Side chains at the interface between a nanobody and a YolD-like protein

The target was a YolD-like family protein from Bacillaceae. Its site centred on a helix bearing both acidic and hydrophobic side chains, beside a nonpolar patch formed with other parts of the fold.

Target sequence: MAIRDRGKIKWAAAYLQPEQAKMQRDLWLDTERIRKPIIDEHQAEEFDLRIIYSMEYNHSVKLTVWDDGFIHDINGRVHYVDPITHKLHIEVKPGEFERVAFDSVVGVKVVD

Starting nanobody: QVQLVESGGALVQPGGSLRLSCAASGFTSLFAASRWYRQAPGKEREWVAGIGFLFGRTSYEDSVKGRFTISRDDARNTVYLQMNSLKPEDTAVYYCAKVAPEPPDEKYIYWGQGTQVTVSS

In silico complex, binder last:
């Protein structure tokens, strides 16, 4: 137990019960959430064009994905477009696929 | 080469309905959008309706909103235009068009040969 007086205030969270520490992390995450970016009709068509182009010419894409308030990138090749589940199947590594919902895509960049 | 084949054009009474189909053949590519255009005698070809590929957004020219519905059947690679409450001014040759990308942010449009719709008593 190495507690400094200024650290006592700053490390008080380190002595919280696991449940309390988790709750503080969850509250902090809630404050960092952003609303889903609005994709208008023009942007949606541009994304469609880029995805179709990448599939035809076998380029990789960088997809910007909004998921429950947070943005992250998925990089890979569009392997399959599933019209029934409305998901893209992205090969992120050889033989490894991620499924990305159409409506979660908020950015598309073709990567040569 | 890509071939688009429209069908379903006919002579119909005012107030009637028709369903046009656009089947794509001779290619393996996907298209970013499908659109319907029409051209009446002596007039320029005008856009009527469109449907996006991934997002499925539909859009319509104001004079056909509420009367026409564009849809697609991805399993059959076919796009439809359901035309209800037809009026004489809807008389035209209807063309299916499909949009493909040209280097990333540009586009090329493939056209079908057209199907005649005539609305008269």
């Amino acid at each position: 137990m190495a507690i400094r007086d200024r650290g006592k205030i700053k490390w008080a969270a380190a002595y919280l019960q696991p449940e309390q520490a988790k709750m503080q992390r969850d509250l902090w995450l809630d404050t960092e959430r952003i609303r889903k970016p609005i994709i208008d009709e023009h942007q949606a068509e541009e994304f469609d064009l880029r995805i179709i182009y990448s599939m035809e010419y076998n380029h990789s894409v960088k997809l910007t994905v909004w998921d429950d308030g947070f943005i992250h990138d998925i990089n890979g090749r569009v392997h399959y477009v599933d019209p029934i589940t409305h998901k893209l199947h992205i090969e992120v590594k050889p033989g490894e696929f991620e499924r990305v919902a159409f409506d979660s895509v908020v950015g598309v960049k073709v990567v040569d | 080469q890509v071939q688009l084949v429209e069908s379903g054009g006919a002579l119909v009474q005012p107030g009637g309905s028709l369903r046009l189909s656009c089947a794509a053949s001779g290619f393996t590519s996907l298209f970013a959008a499908s659109r319907w255009y029409r051209q009446a005698p002596g007039k320029e070809r005008e856009w009527v309706a469109g449907i996006g590929f991934l997002f499925g957004r539909t859009s319509y020219e104001d004079s056909v909103k509420g009367r026409f519905t564009i849809s697609r059947d991805d399993a059959r690679n076919t796009v439809y235009l359901q035309m209800n409450s037809l009026k004489p001014e809807d008389t035209a040759v209807y063309y299916c068009a499909k949009v493909a990308p040209e280097p990333p942010d540009e586009k090329y449009i493939y056209w079908g040969q057209g199907t005649q719709v005539t609305v008269s008593s």

Every structure was computed, and every effect on binding was a judgement of the predicted interface, not a measurement. Residues are numbered sequentially along each chain, not by an antibody scheme.

In the starting binder, F53 and L54 of CDR2 made backbone hydrogen bonds to target D48, while R35 of CDR1 and K107 of CDR3 formed salt bridges with target E45. This design was the first running best.

In step 1, predicted binding after P101G was weaker. The CDR3 proline had rested against target L49, I52 and Y53, and the glycine variant could not be placed reliably. Losing the ring probably cost both nonpolar contact and loop stiffness, so proline stayed.

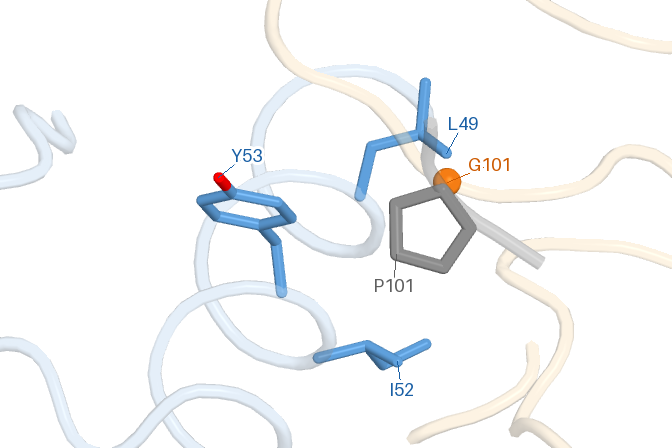
P101G beside target L49, I52 and Y53, with the old side chain gray, the new one orange and target residues blue. In every panel, a dashed line is a polar contact in that particular model; the text follows the consensus of the predictions, so the two can differ.

In step 2, the variant with F31N and F55I behaved as a compromised binder in the prediction. F31 in CDR1 had only grazed target I52, whereas F55 in CDR2 had lain against target A44, F47, D48 and F102. That made F55I the likelier cause, but the replacements came together and gave no dependable pose. Neither was kept.

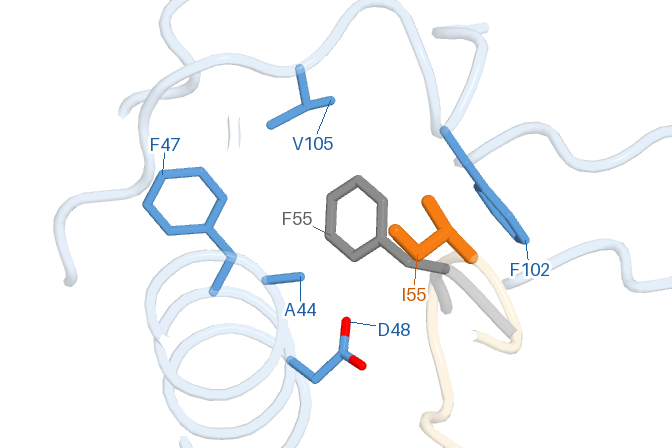
F55I, with the variant laid onto the earlier pose, near target A44, F47, D48, F102 and V105.

Bearing G52T in step 3, the binder was predicted to bind far more strongly. The CDR2 glycine had scarcely reached target D48, but threonine fitted against A44, E45 and D48, apparently filling a gap over the helix. Binder A33 now met target E45, and F55 gained a backbone hydrogen bond to target D48, although some contacts lapsed, including that of L30 with target M55. T52 was carried forward.

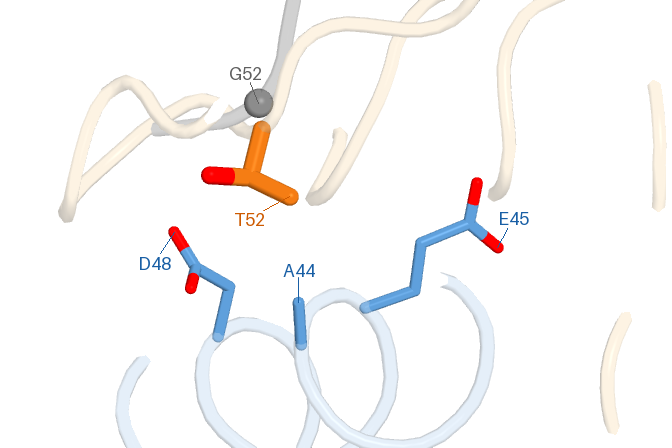
G52T with target A44, E45 and D48.

Step 4 combined F55L and E102Y, a pair computed to underperform the running best by a wide margin. Binder F55 had by now settled among target F47, I51, L88, F102 and V105, while binder E102 in CDR3 only brushed target L49 and Y53. No trustworthy pose emerged. Leucine may have been too small for that patch, though the tyrosine could not be cleared of blame.

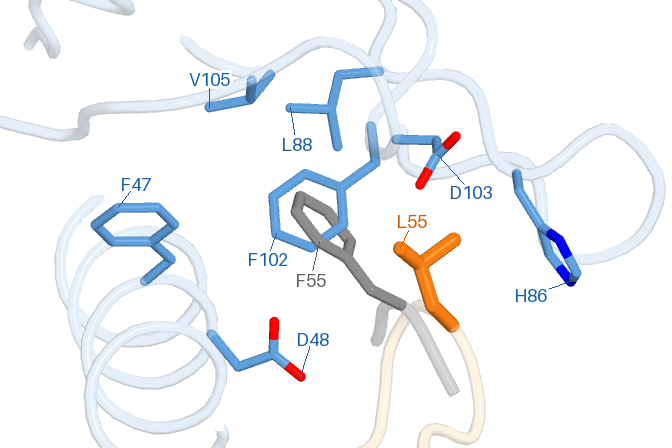
F55L among target F47, D48, H86, L88, F102, D103 and V105.

Against the running best, P103G in step 5 likely won on predicted binding. Both proline and glycine at this CDR3 position lay at the fringe of target Y53, and the gains appeared elsewhere. Binder D105 formed a salt bridge with target R50, P104 reached target V110, and framework W47 met target E41. Glycine may have freed the loop to position its neighbours, and it was kept.

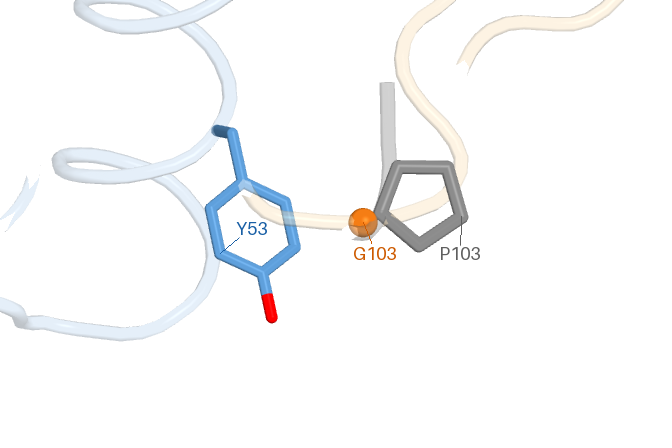
P103G near target Y53.

In step 6, the R57L form was modelled as performing worse than the running best. The CDR2 arginine had touched target A44 and hydrogen-bonded to the backbone of target F102. Leucine, whose side chain cannot donate such a bond, only skimmed target I39, D40, E41 and A44. Lost reach and polarity were plausible causes, and arginine stayed.

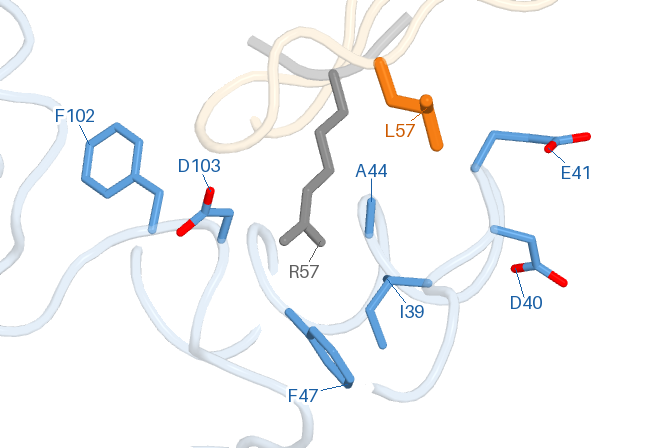
R57L with target I39, D40, E41, A44, F47, F102 and D103.

In step 7, computed binding after T52H was far weaker. Histidine retained the threonine's contacts with target A44 and E45 but not D48. Binder F55 also lost its backbone hydrogen bond to target D48 and its contact with F47. The ring was probably too bulky to let CDR2 sit as before.

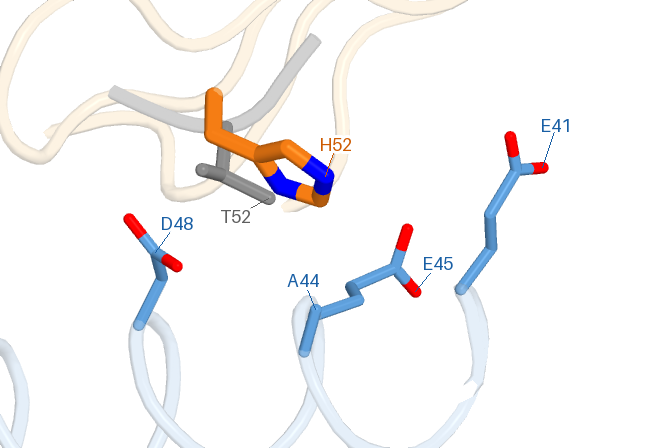
T52H beside target E41, A44, E45 and D48.

In step 8, variant E102F behaved in the prediction as roughly equivalent to the running best. The binder's glutamate had hardly met target Y53, and phenylalanine found no lasting partner. A hydrophobic ring presumably offered little with nothing to bury it against, and glutamate was retained.

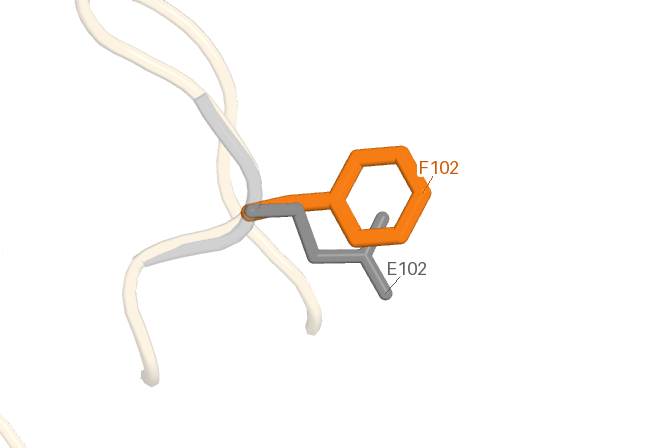
Binder E102F, with no target residue close enough to be drawn.

With A33N in step 9, the binder was expected to bind far less strongly. The CDR1 alanine had sat against target E45, whereas asparagine lay against L49. Binder A32 came away from target D48 and L49, and L30 from target I52. The larger, polar side chain seemed to have disturbed the seating of the loop, so alanine stayed.

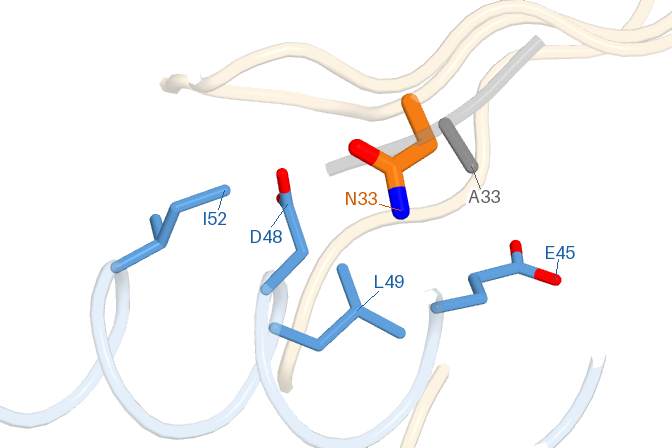
A33N with target E45, D48, L49 and I52.

Step 10 introduced L30M, which fell far short of the running best in the prediction. Methionine kept this CDR1 position's contact with target I52 and added M55. In CDR2, however, T52 lost contact with target D48, and F55 lost its backbone hydrogen bond to it. The longer side chain may have gained at the edge by shifting the centre, and it was dropped.

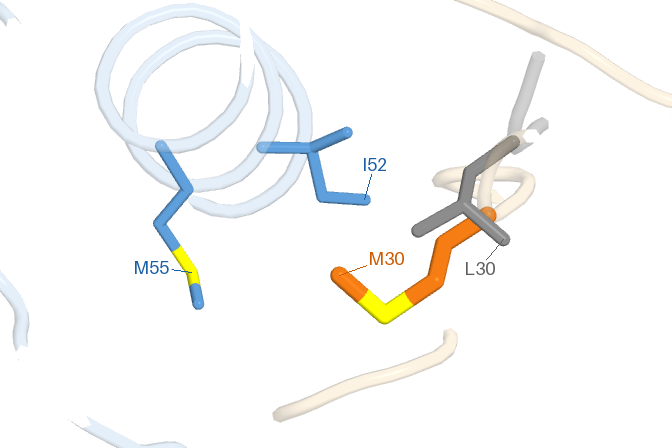
L30M beside target I52 and M55.

Against the running best, G103F in step 11 likely lost heavily on predicted binding. Like glycine, phenylalanine made only glancing contact with target Y53. Elsewhere, binder W47 left target E41, V99 left target L49, and R57 lost its bond to the backbone of target F102. Local contacts did not explain this, though a need for flexibility would fit glycine's advantage over both proline and phenylalanine.

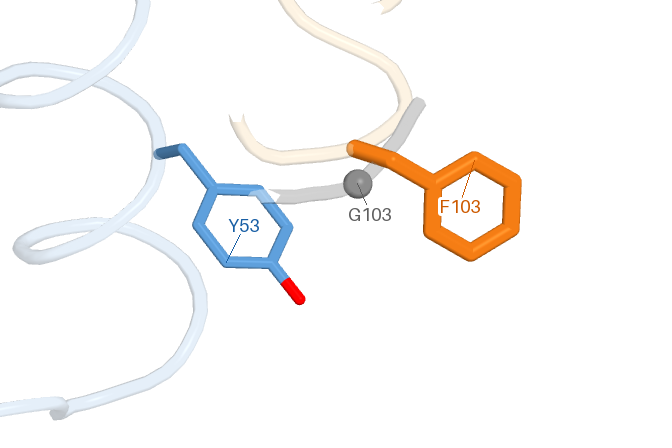
G103F near target Y53.

In step 12, the D105E form was computed to perform about on a par with the running best. Either acid in this CDR3 position formed the salt bridge with target R50. The longer glutamate also approached the like charge of target E46, with no evident net effect. Aspartate remained.

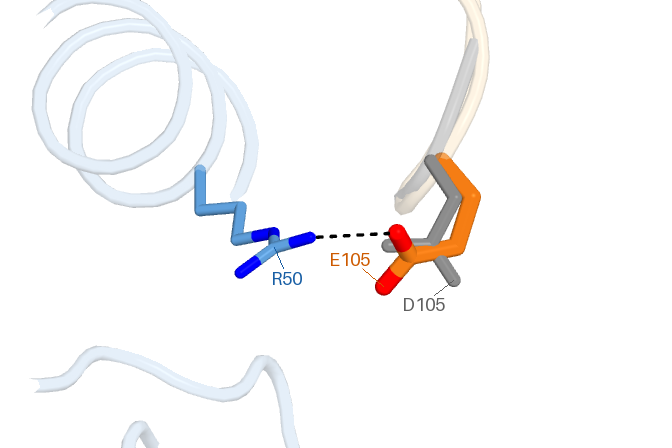
D105E with target R50.

In step 13, predicted binding after S29G and F53H was stronger. Serine in CDR1 had lightly touched target E56, and glycine had no consistent contact. In CDR2, histidine preserved the phenylalanine's backbone hydrogen bond to target D48, as a main-chain interaction allows. The contacts did not account for the gain, and neither replacement could be credited alone. Both entered the running best.

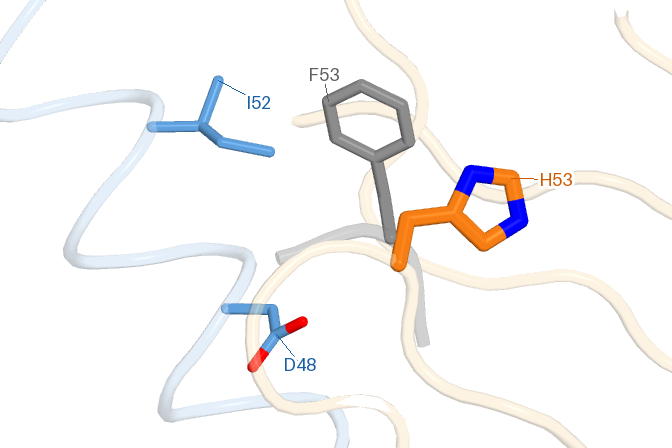
F53H beside target D48 and I52.

In step 14, variant F55R was modelled as a severely compromised binder. Arginine kept the backbone hydrogen bond to target D48, and added a salt bridge with it and a hydrogen bond to the backbone of target A44. It gave up target I51, L88 and V105, however. The new polar bonds apparently could not repay the loss of an aromatic ring from a hydrophobic patch.

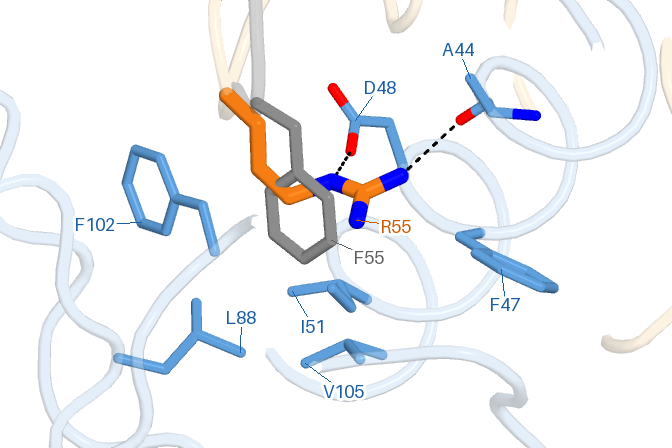
F55R among target A44, F47, D48, I51, L88, F102 and V105.

Carrying R57L in step 15, now alongside G29 and H53, the binder was predicted to bind far less strongly. Arginine had stretched along target I39, A44 and F47 and bonded to the backbones of target F102 and V105. Leucine kept only A44. The penalty was larger than in step 6, perhaps because arginine was more fully engaged in this background.

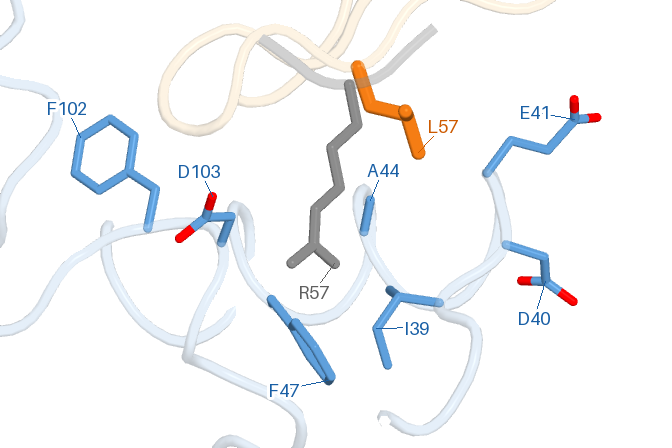
R57L near target I39, D40, E41, A44, F47, F102 and D103.

Step 16 made the replacement T52N, which greatly underperformed the running best in the computation. Asparagine exchanged the threonine's close fit against target A44, E45 and D48 for a hydrogen bond to D48. Binder H53 lost its backbone bond to that aspartate, and A32 and A33 lost target D48 and E45 respectively. Shape seemed to matter more here than an added polar bond.

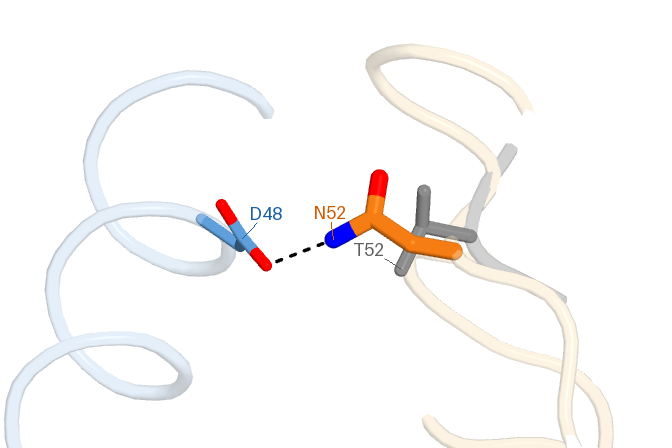
T52N and target D48, with the old binder laid onto the new pose.

Against the running best, A33V with T52S in step 17 likely lost by a large margin on predicted binding. Valine still touched target E45, as alanine had. Serine hydrogen-bonded to target D48 in place of the threonine's packing, and binder H53, L54 and F55 all lost their backbone bonds to D48. The resemblance to T52N suggested a role for serine, but valine's bulk could also have contributed.

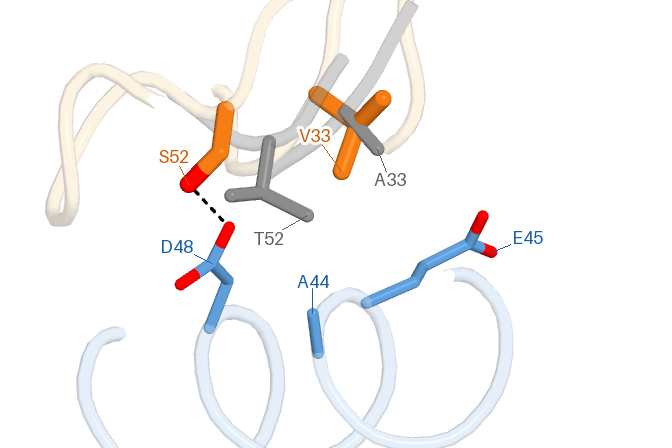
T52S and A33V with target A44, E45 and D48.

In step 18, the form with L54D and R57Y was expected to perform far worse than the running best. Aspartate kept the backbone bond to target D48 but set a negative charge beside it, and lost the leucine's contacts with target I51 and I52. Tyrosine lay on target I39, D40, E41 and A44 without the arginine's bonds to the target backbone. Either CDR2 change could have been costly, and neither was kept.

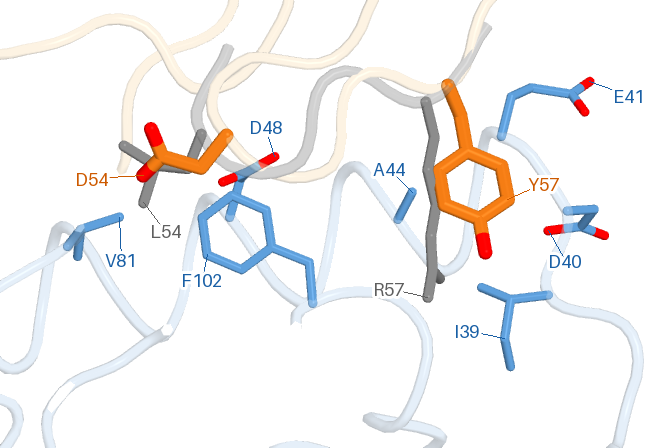
R57Y and L54D with target I39, D40, E41, A44, D48, V81 and F102.

The best design overall came from step 13. It carried S29G, G52T, F53H and P103G, had a confidently modelled interface, and was predicted to bind far better than the start.

Its sequence: QVQLVESGGALVQPGGSLRLSCAASGFTGLFAASRWYRQAPGKEREWVAGITHLFGRTSYEDSVKGRFTISRDDARNTVYLQMNSLKPEDTAVYYCAKVAPEGPDEKYIYWGQGTQVTVSS

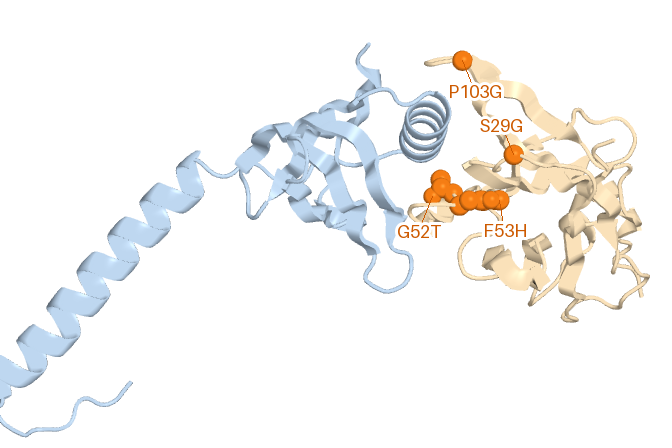
The whole final complex, with the target pale blue, the binder pale orange and the side chains that differ from the start as orange spheres.

For this target, the predictions favored a CDR2 seated closely on the helix, with binder positions 53 to 55 making backbone hydrogen bonds to target D48. They favored a compact threonine at 52 over target A44, E45 and D48, and a phenylalanine at 55 in the patch of target F47, I51, L88, F102 and V105. Arginine at 57 supplied the length and hydrogen-bond donors to reach the target backbone. Leucine at 54 suited its largely nonpolar neighbours, though it was never replaced alone.

Around that core, the favored binder had leucine at 30, a small alanine at 33, proline at 101 against target L49, I52 and Y53, and a flexible glycine at 103. Binder R35 paired with target E45, and either acid at 105 paired with target R50, while binder position 102 tolerated phenylalanine. The predictions argued against extra bulk at 33, 52 or 103, methionine at 30, and charge in the hydrophobic patch. They also disfavored new contacts gained at the expense of the backbone bonds to target D48.